The target is a bacterial protein containing a GST N-terminal domain. Its binding site spans helices and loops, mixing lysines and arginines with hydrophobic and acidic side chains.

Target sequence: MVLKLYDLAGAEDNIRFSPYCWRVKMALKHKGLEFEGIPWRYVEKEVIAFSKQIAVPVLVDDNKTIVDSWDIACYLESNYSQQPSLFGGKFAESEALFIKFWCETQIDPIIFKIVVLDVFEKLHEKDKDYFRKSREAKLGKTLEEFAQPNRDSVQALNQALQPLRKTLKFQPYLGGDEANFADYIIFASFMWIASISSTKILERDDSIYIWRERLLNSFDGYAYNAIKASDNL

Starting minibinder, 82 residues: MSEIQERVVEKAGDVSGFREFLESDNPEAAELRDALFAELEEAAAEGDGDLLYDVVSEFGADTDDEAEEGFEIQRAVEERLQ

Predicted complex (target, then binder):
């Protein structure tokens, strides 16, 4: 049976920007697993209600439903153990968990300030009122007051990325000579930007830029072709 | 959504605020909470198992942690309704 992944989509079905969904898509490609990407929009809650989850990604493997991008990665590792390893062992898995929380606490909050208005503009019309209302309630301010698509946020993001930048001067990936799931966690955050925003983050001679280009071109250009399919080229 | 449910979502703001709302000793919050639970109990008695999901899904979830918190709150409320 073909795996199914419910994946957040914008106004058009080919606009796919969610970093949590991108972590899973790169994991599936790494495992060499075929899947059907099902476009999902925020207000289509009933479509994923069977999962009892209120957000994507939601993976369906035959009669199994797996939610949470980390749990999906762990599921793929254990259930498809004959396919290439996502982590490279339990030690590497433990370190990837640190990278996950580093990214989510230190990187993604800055990216959200940079991209939130671009996200809003690229949503399907039926999602716009919901997104604004729910996120402004959570933020305690308007999207426009929260947004910082400016040099200060880009500078803050580049400062926060220094551990990654310095590591990539010693090795081509966080995983060493080859990418592992830790690479896909951070790469997915760059896909959030690349899929939806025109904001320039990296200089061409940056070790992160070079690493990102390698991942964009991996798996026959899977991620690169997704950016081309969105109107963010 | 009912007027009670809309007031709850508006007062709570997000999943974390909903958890705080559920545990609040504030008299206004307690009155609204009792009204919400009356609606949930009535829906359950009528075989409508989706009402709680509909309320919780109104809160935005941008991260795995926020979505998981929403799932855990649903479980906790369901246990109180049993």
């Amino acid at each position: 049976m073909v795996l199914k992944l419910y994946d957040l989509a914008g106004a058009e079905d080919n606009i796919r920007f969610s970093p949590y969904c991108w972590r899973v898509k790169m994991a599936l490609k790494h495992k060499g697993l075929e899947f059907e990407g099902i476009p999902w929009r925020y207000v289509e809650k009933e479509v994923i209600a069977f999962s009892k989850q209120i957000a994507v990604p939601v993976l369906v493997d035959d009669n199994k439903t797996i939610v949470d991008s980390w749990d999906i990665a762990c599921y793929l590792e254990s259930n498809y153990s004959q396919q290439p390893s996502l982590f490279g062992g339990k030690f590497a898995e433990s370190e990837a968990l640190f990278i996950k929380f580093w990214c989510e606490t230190q990187i993604d909050p800055i990216i959200f300030k940079i991209v939130v208005l671009d996200v809003f503009e690229k949503l399907h019309e039926k999602d716009k009122d919901y997104f604004r209302k729910s996120r402004e309630a959570k933020l305690g301010k308007t999207l426009e007051e929260f947004a910082q698509p400016n040099r200060d946020s880009v500078q803050a993001l580049n400062q926060a990325l220094q551990p990654l930048r310095k590591t990539l001067k010693f090795q081509p990936y966080l995983g060493g000579d080859e990418a592992n799931f830790a690479d896909y966690i951070i790469f997915a955050s760059f896909m959030w930007i690349a899929s939806i925003s025109s904001t320039k983050i990296l200089e061409r001679d940056d070790s992160i830029y070079i690493w990102r280009e390698r991942l964009l071109n991996s798996f026959d250009g899977y991620a690169y072709n997704a950016i081309k399919a969105s109107d963010n080229l | 959504m009912s007027e009670i449910q809309e007031r709850v979502v508006e007062k709570a703001g997000d999943v974390s605020g909903f958890r705080e709302f559920l545990e609040s000793d504030n008299p206004e919050a307690a009155e609204l909470r009792d009204a919400l639970f009356a609606e949930l109990e009535e829906a359950a008695a009528e075989g409508d198992g989706d009402l709680l999901y509909d309320v919780v899904s109104e809160f935005g979830a941008d991260t795995d942690d926020e979505a998981e918190e929403g799932f855990e709150i649903q479980r906790a409320v369901e246990e109180r309704l049993q």

All structures and binding effects here are computed, and none has been tested experimentally. Each step changes the running best binder, initially this starting design.

## Step 1

Problem: What does isoleucine in place of Phe59 do?

Solution: Predicted binding is greatly reduced. This loop phenylalanine only grazes target Ile54 and Tyr130, yet the variant cannot be placed reliably. The ring may support the binder's own shape.

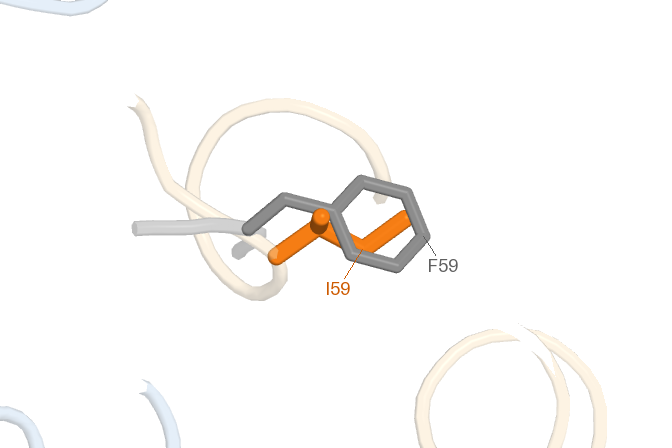
Isoleucine in place of Phe59, overlaid on the earlier pose; close-ups show old side chains gray, new ones orange and any nearby target residues blue. These views use one predicted model apiece and draw its polar contacts as dashes; the text counts only contacts that most of the models share.

## Step 2

Problem: How does alanine in place of Asp14 fare?

Solution: It scores far below the running best. The loop aspartate rests against target Lys138, while alanine yields no dependable pose. Polarity may matter here.

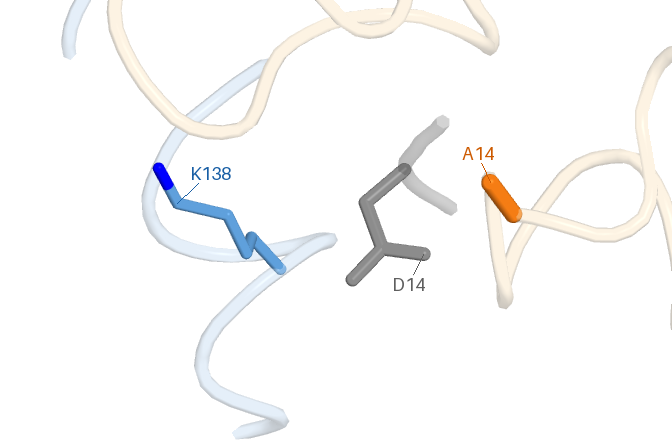
Alanine in place of Asp14, overlaid on the earlier pose beside target Lys138.

## Step 3

Problem: What about arginine in place of Asp14, with glutamate in place of Tyr53?

Solution: Predicted affinity is far lower. The helical tyrosine lies against target Lys45, Ala49, Lys52, Gln53 and Ile54, hydrogen-bonding to the backbones of Lys45 and Gln53. Glutamate probably cannot fill that space, and arginine may repel target Lys138. Either could explain why docking becomes uncertain.

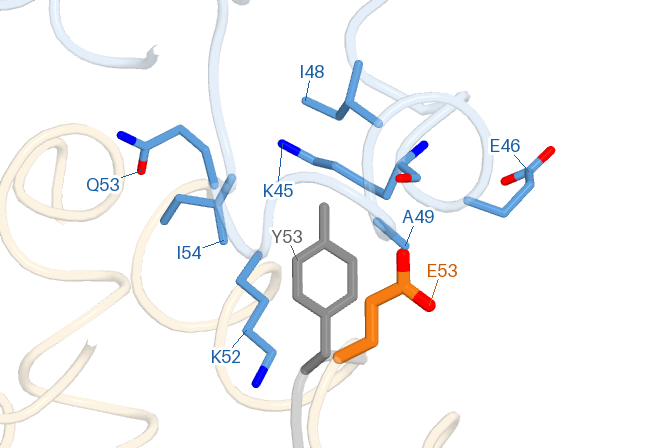
Glutamate in place of Tyr53, overlaid on the earlier pose near target Lys45, Gln53 and Ile54.

## Step 4

Problem: Does aspartate in place of Glu66 matter?

Solution: It is expected to reduce affinity sharply. The helical glutamate forms a salt bridge with target Lys138. Aspartate keeps the charge but gives no reliable pose, perhaps because its reach is shorter.

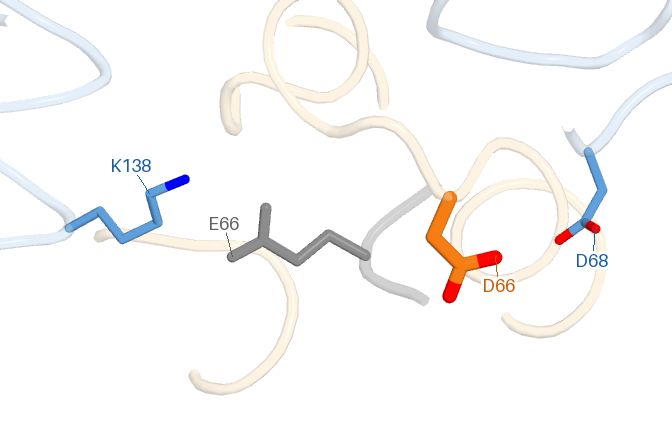
Aspartate in place of Glu66, overlaid on the earlier pose with target Asp68 and Lys138.

## Step 5

Problem: What follows from proline in place of Asp14?

Solution: The variant is a much poorer predicted binder. No convincing complex emerges, possibly because proline constrains the loop that meets target Lys138 and offers no polar group.

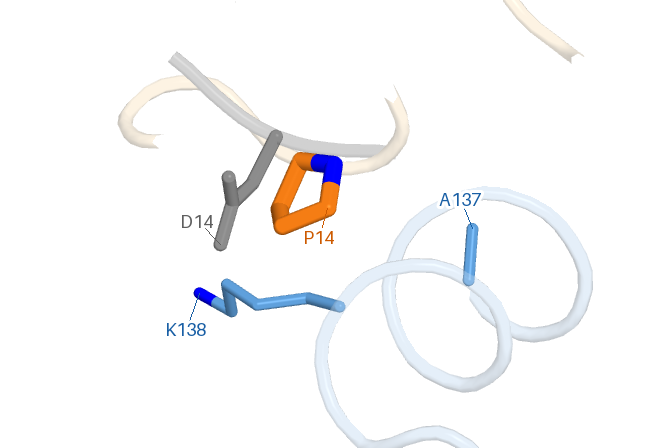
Proline in place of Asp14, overlaid on the earlier pose near target Ala137 and Lys138.

## Step 6

Problem: What does serine in place of Asp14 do?

Solution: Predicted binding is greatly improved, making this the running best. Serine rests against target Lys138 as aspartate does, so contacts alone do not explain the gain. A small, neutral, polar side chain may suit this loop.

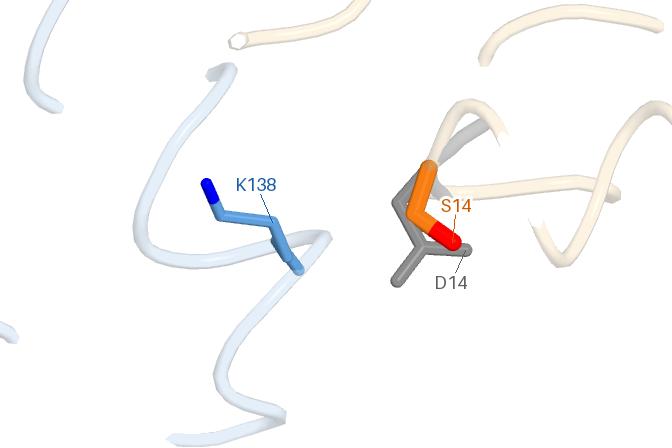
Serine in place of Asp14, beside target Lys138.

## Step 7

Problem: How do tyrosines in place of Ser14 and Ala61 fare?

Solution: Together they score far below the running best. The small loop residues touch target Lys138 and Ile54, respectively, whereas the variant has no clear placement. Crowding at either position is plausible.

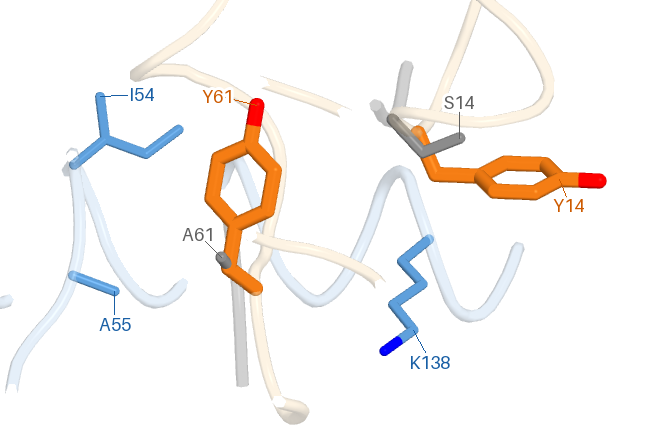
Tyrosines in place of Ser14 and Ala61, with target Ile54, Ala55 and Lys138.

## Step 8

Problem: What about glycine in place of Ala67?

Solution: Predicted affinity is much lower. Alanine sits against target Gln53. Glycine removes that methyl group and may loosen the helix, which could explain why the binder finds no settled position.

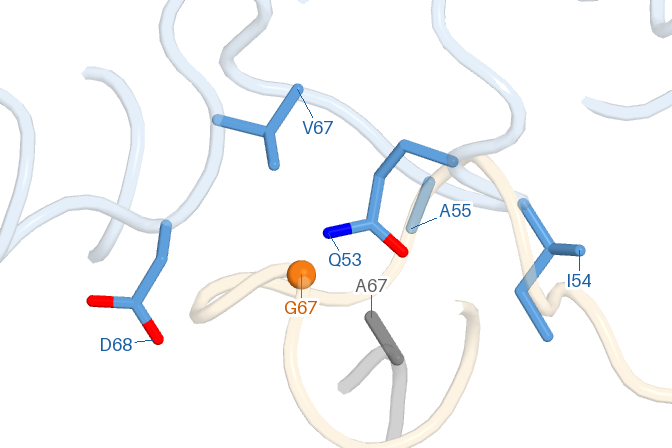
Glycine in place of Ala67, overlaid on the earlier pose near target Gln53 and Val67.

## Step 9

Problem: Does tyrosine in place of Phe59 make a difference?

Solution: Predicted binding is reduced. In the running best, the backbone of Phe59 hydrogen-bonds to target Tyr130. Tyrosine loses that bond and only brushes target Ile54 and Tyr130, suggesting that its hydroxyl shifts the loop.

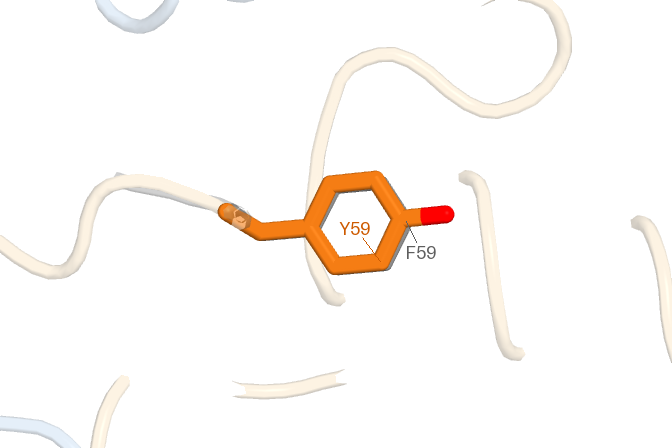
Tyrosine in place of Phe59, with no target residue near enough to draw.

## Step 10

Problem: What happens with tyrosine in place of Gly13?

Solution: This is a far poorer predicted binder. Glycine skims target Ser134, Ala137 and Lys138, while tyrosine leaves the pose unresolved. The loop may need glycine's compactness or flexibility.

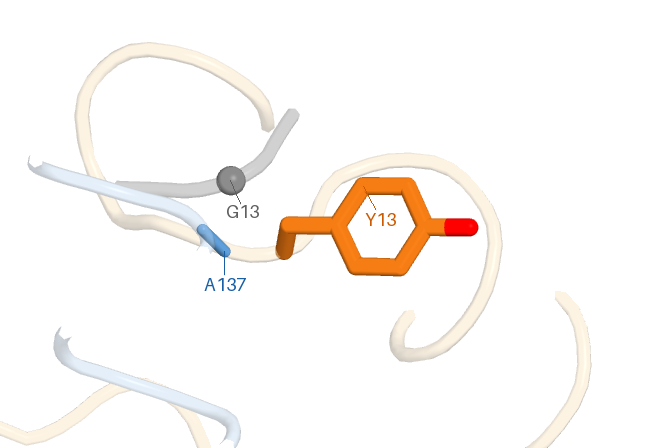
Tyrosine in place of Gly13, near target Ala137.

## Step 11

Problem: How does isoleucine in place of Thr63 fare?

Solution: It is expected to reduce affinity substantially. The loop threonine leans on target Tyr20, but isoleucine gives no trustworthy pose. Both are branched, so the lost hydroxyl or extra bulk may be responsible.

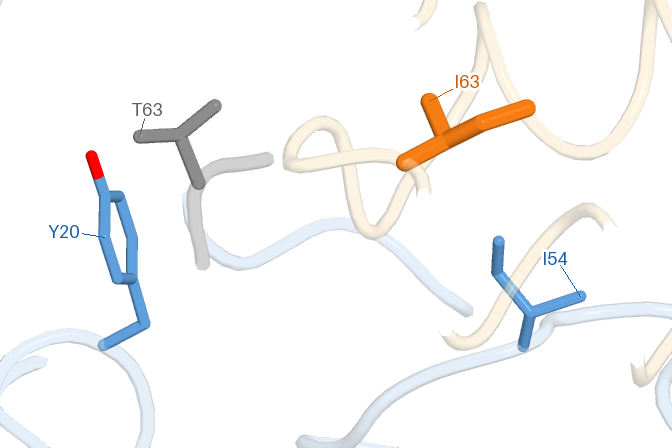
Isoleucine in place of Thr63, overlaid on the earlier pose with target Tyr20 and Ile54.

## Step 12

Problem: What about glutamate in place of Asp50, with aspartate in place of Arg75?

Solution: Predicted affinity is higher, and both helix changes enter the running best. Arg75 hardly reaches target Lys52, whereas Asp75 forms a salt bridge with it. Binder Glu78 also pairs with that lysine, and binder Gln74 settles against it. Glu50 grazes target Ala49, where Asp50 has no lasting contact. Charge matching is a plausible cause, though neither change is tested alone.

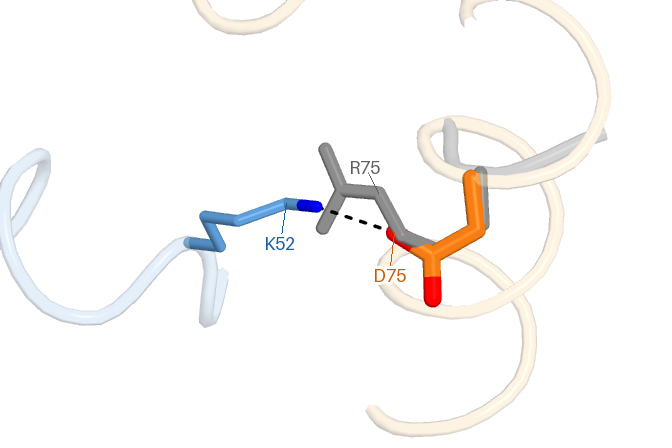
Aspartate in place of Arg75, beside target Lys52.

## Step 13

Problem: What does valine in place of Ala61 do?

Solution: Predicted binding is essentially unchanged, so alanine stays. Valine still touches target Ile54, adding contact with target Ala55 and a backbone hydrogen bond to target Arg135. The backbone of binder Gly60 bonds to target Lys138. However, binder Asp64 and Ala67 lose packing against target Ser69 and Gln53, respectively, perhaps cancelling the gains.

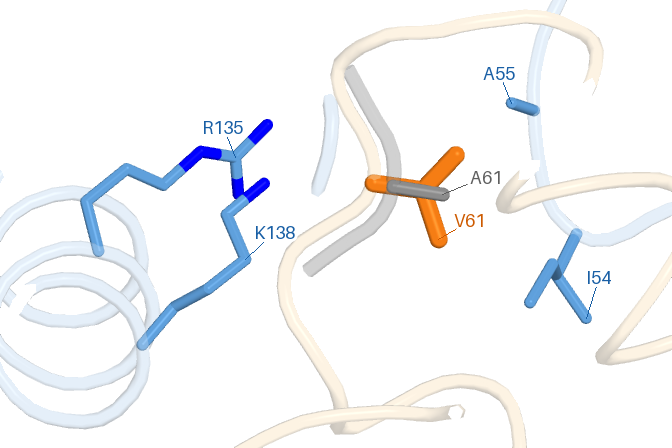
Valine in place of Ala61, with target Ile54, Ala55, Arg135 and Lys138.

## Step 14

Problem: How does arginine in place of Phe71 fare?

Solution: It is expected to enhance affinity and joins the running best. The helical phenylalanine lies against target Lys52. Arginine keeps that contact, reaches target Gln53 and Val67, and hydrogen-bonds to Gln53. Its length and polar tip seem to outweigh binder Ala67 losing contact with that glutamine.

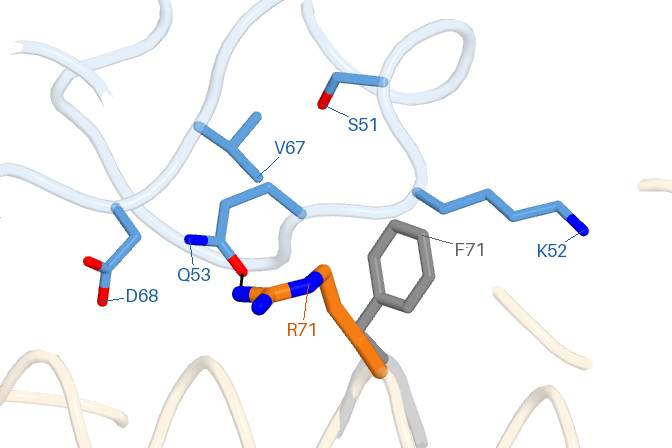
Arginine in place of Phe71, with target Lys52, Gln53 and Val67.

## Step 15

Problem: What follows from isoleucine in place of Thr63, with phenylalanine in place of Asp65?

Solution: The pair scores far below the running best. Thr63 contacts target Tyr20, and helical Asp65 sits near the like-charged target Glu104. Despite possibly easing repulsion, the variant has no credible pose. Isoleucine alone fares badly in step 11, so phenylalanine's effect is unknown.

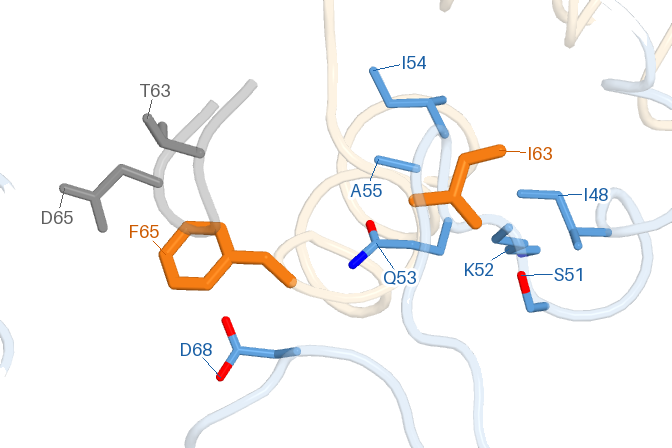
Isoleucine in place of Thr63 and phenylalanine in place of Asp65, overlaid on the earlier pose near target Gln53, Ile54 and Asp68.

## Step 16

Problem: What happens with threonine in place of Asp62?

Solution: Predicted affinity is lower. The loop aspartate forms salt bridges with target Arg135 and Lys138, while threonine only hydrogen-bonds to Arg135, so the charge appears useful. Binder Thr63 also leaves target Tyr20, and a backbone bond to target Tyr130 moves from binder Phe59 to Gly60.

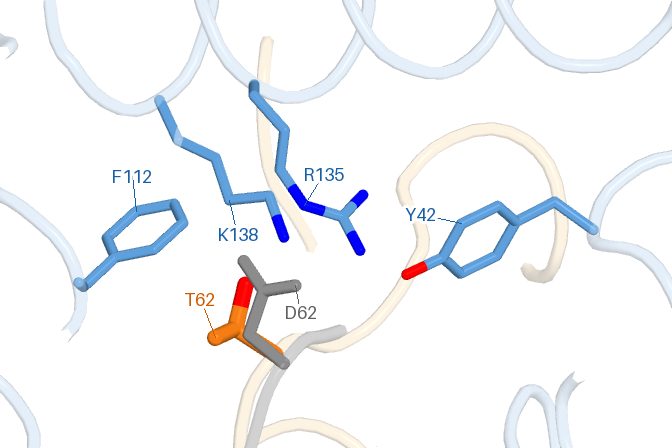
Threonine in place of Asp62, with target Tyr42, Phe112, Arg135 and Lys138.

## What the predictions favor

The best design overall carries Ser14, Glu50, Arg71 and Asp75, and is a far better predicted binder than the start.

Final sequence: MSEIQERVVEKAGSVSGFREFLESDNPEAAELRDALFAELEEAAAEGDGELLYDVVSEFGADTDDEAEEGREIQDAVEERLQ

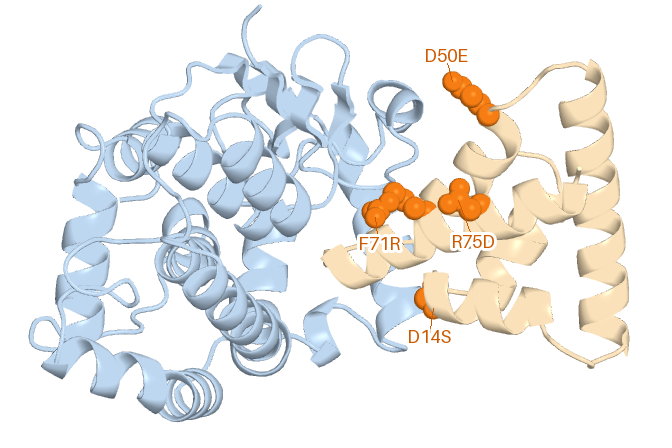
The final complex, with the target pale blue, the binder pale orange and side chains that differ from the start as orange spheres.

In the confidently modeled interface, binder Tyr53, Val56, Ser57 and Ala61 gather around target Ile54, while binder Asp64 hydrogen-bonds to target Ser69. The predictions favor acids facing the target's basic residues: Asp62 toward Arg135 and Lys138, the longer Glu66 toward Lys138, and Glu78 toward Lys52. Binder Asp75 adds negative charge nearby, although its own salt bridge is not among the final contacts. Binder position 71 favors arginine's long, hydrogen-bonding side chain.

Elsewhere in the binder, the predictions favor glycine at 13, small polar serine at 14, phenylalanine at 59, alanine or valine at 61, and threonine at 63. They disfavor bulk at 13, alanine or proline at 14, neutralizing Asp62, isoleucine at 63, shortening Glu66, and glycine at helical position 67.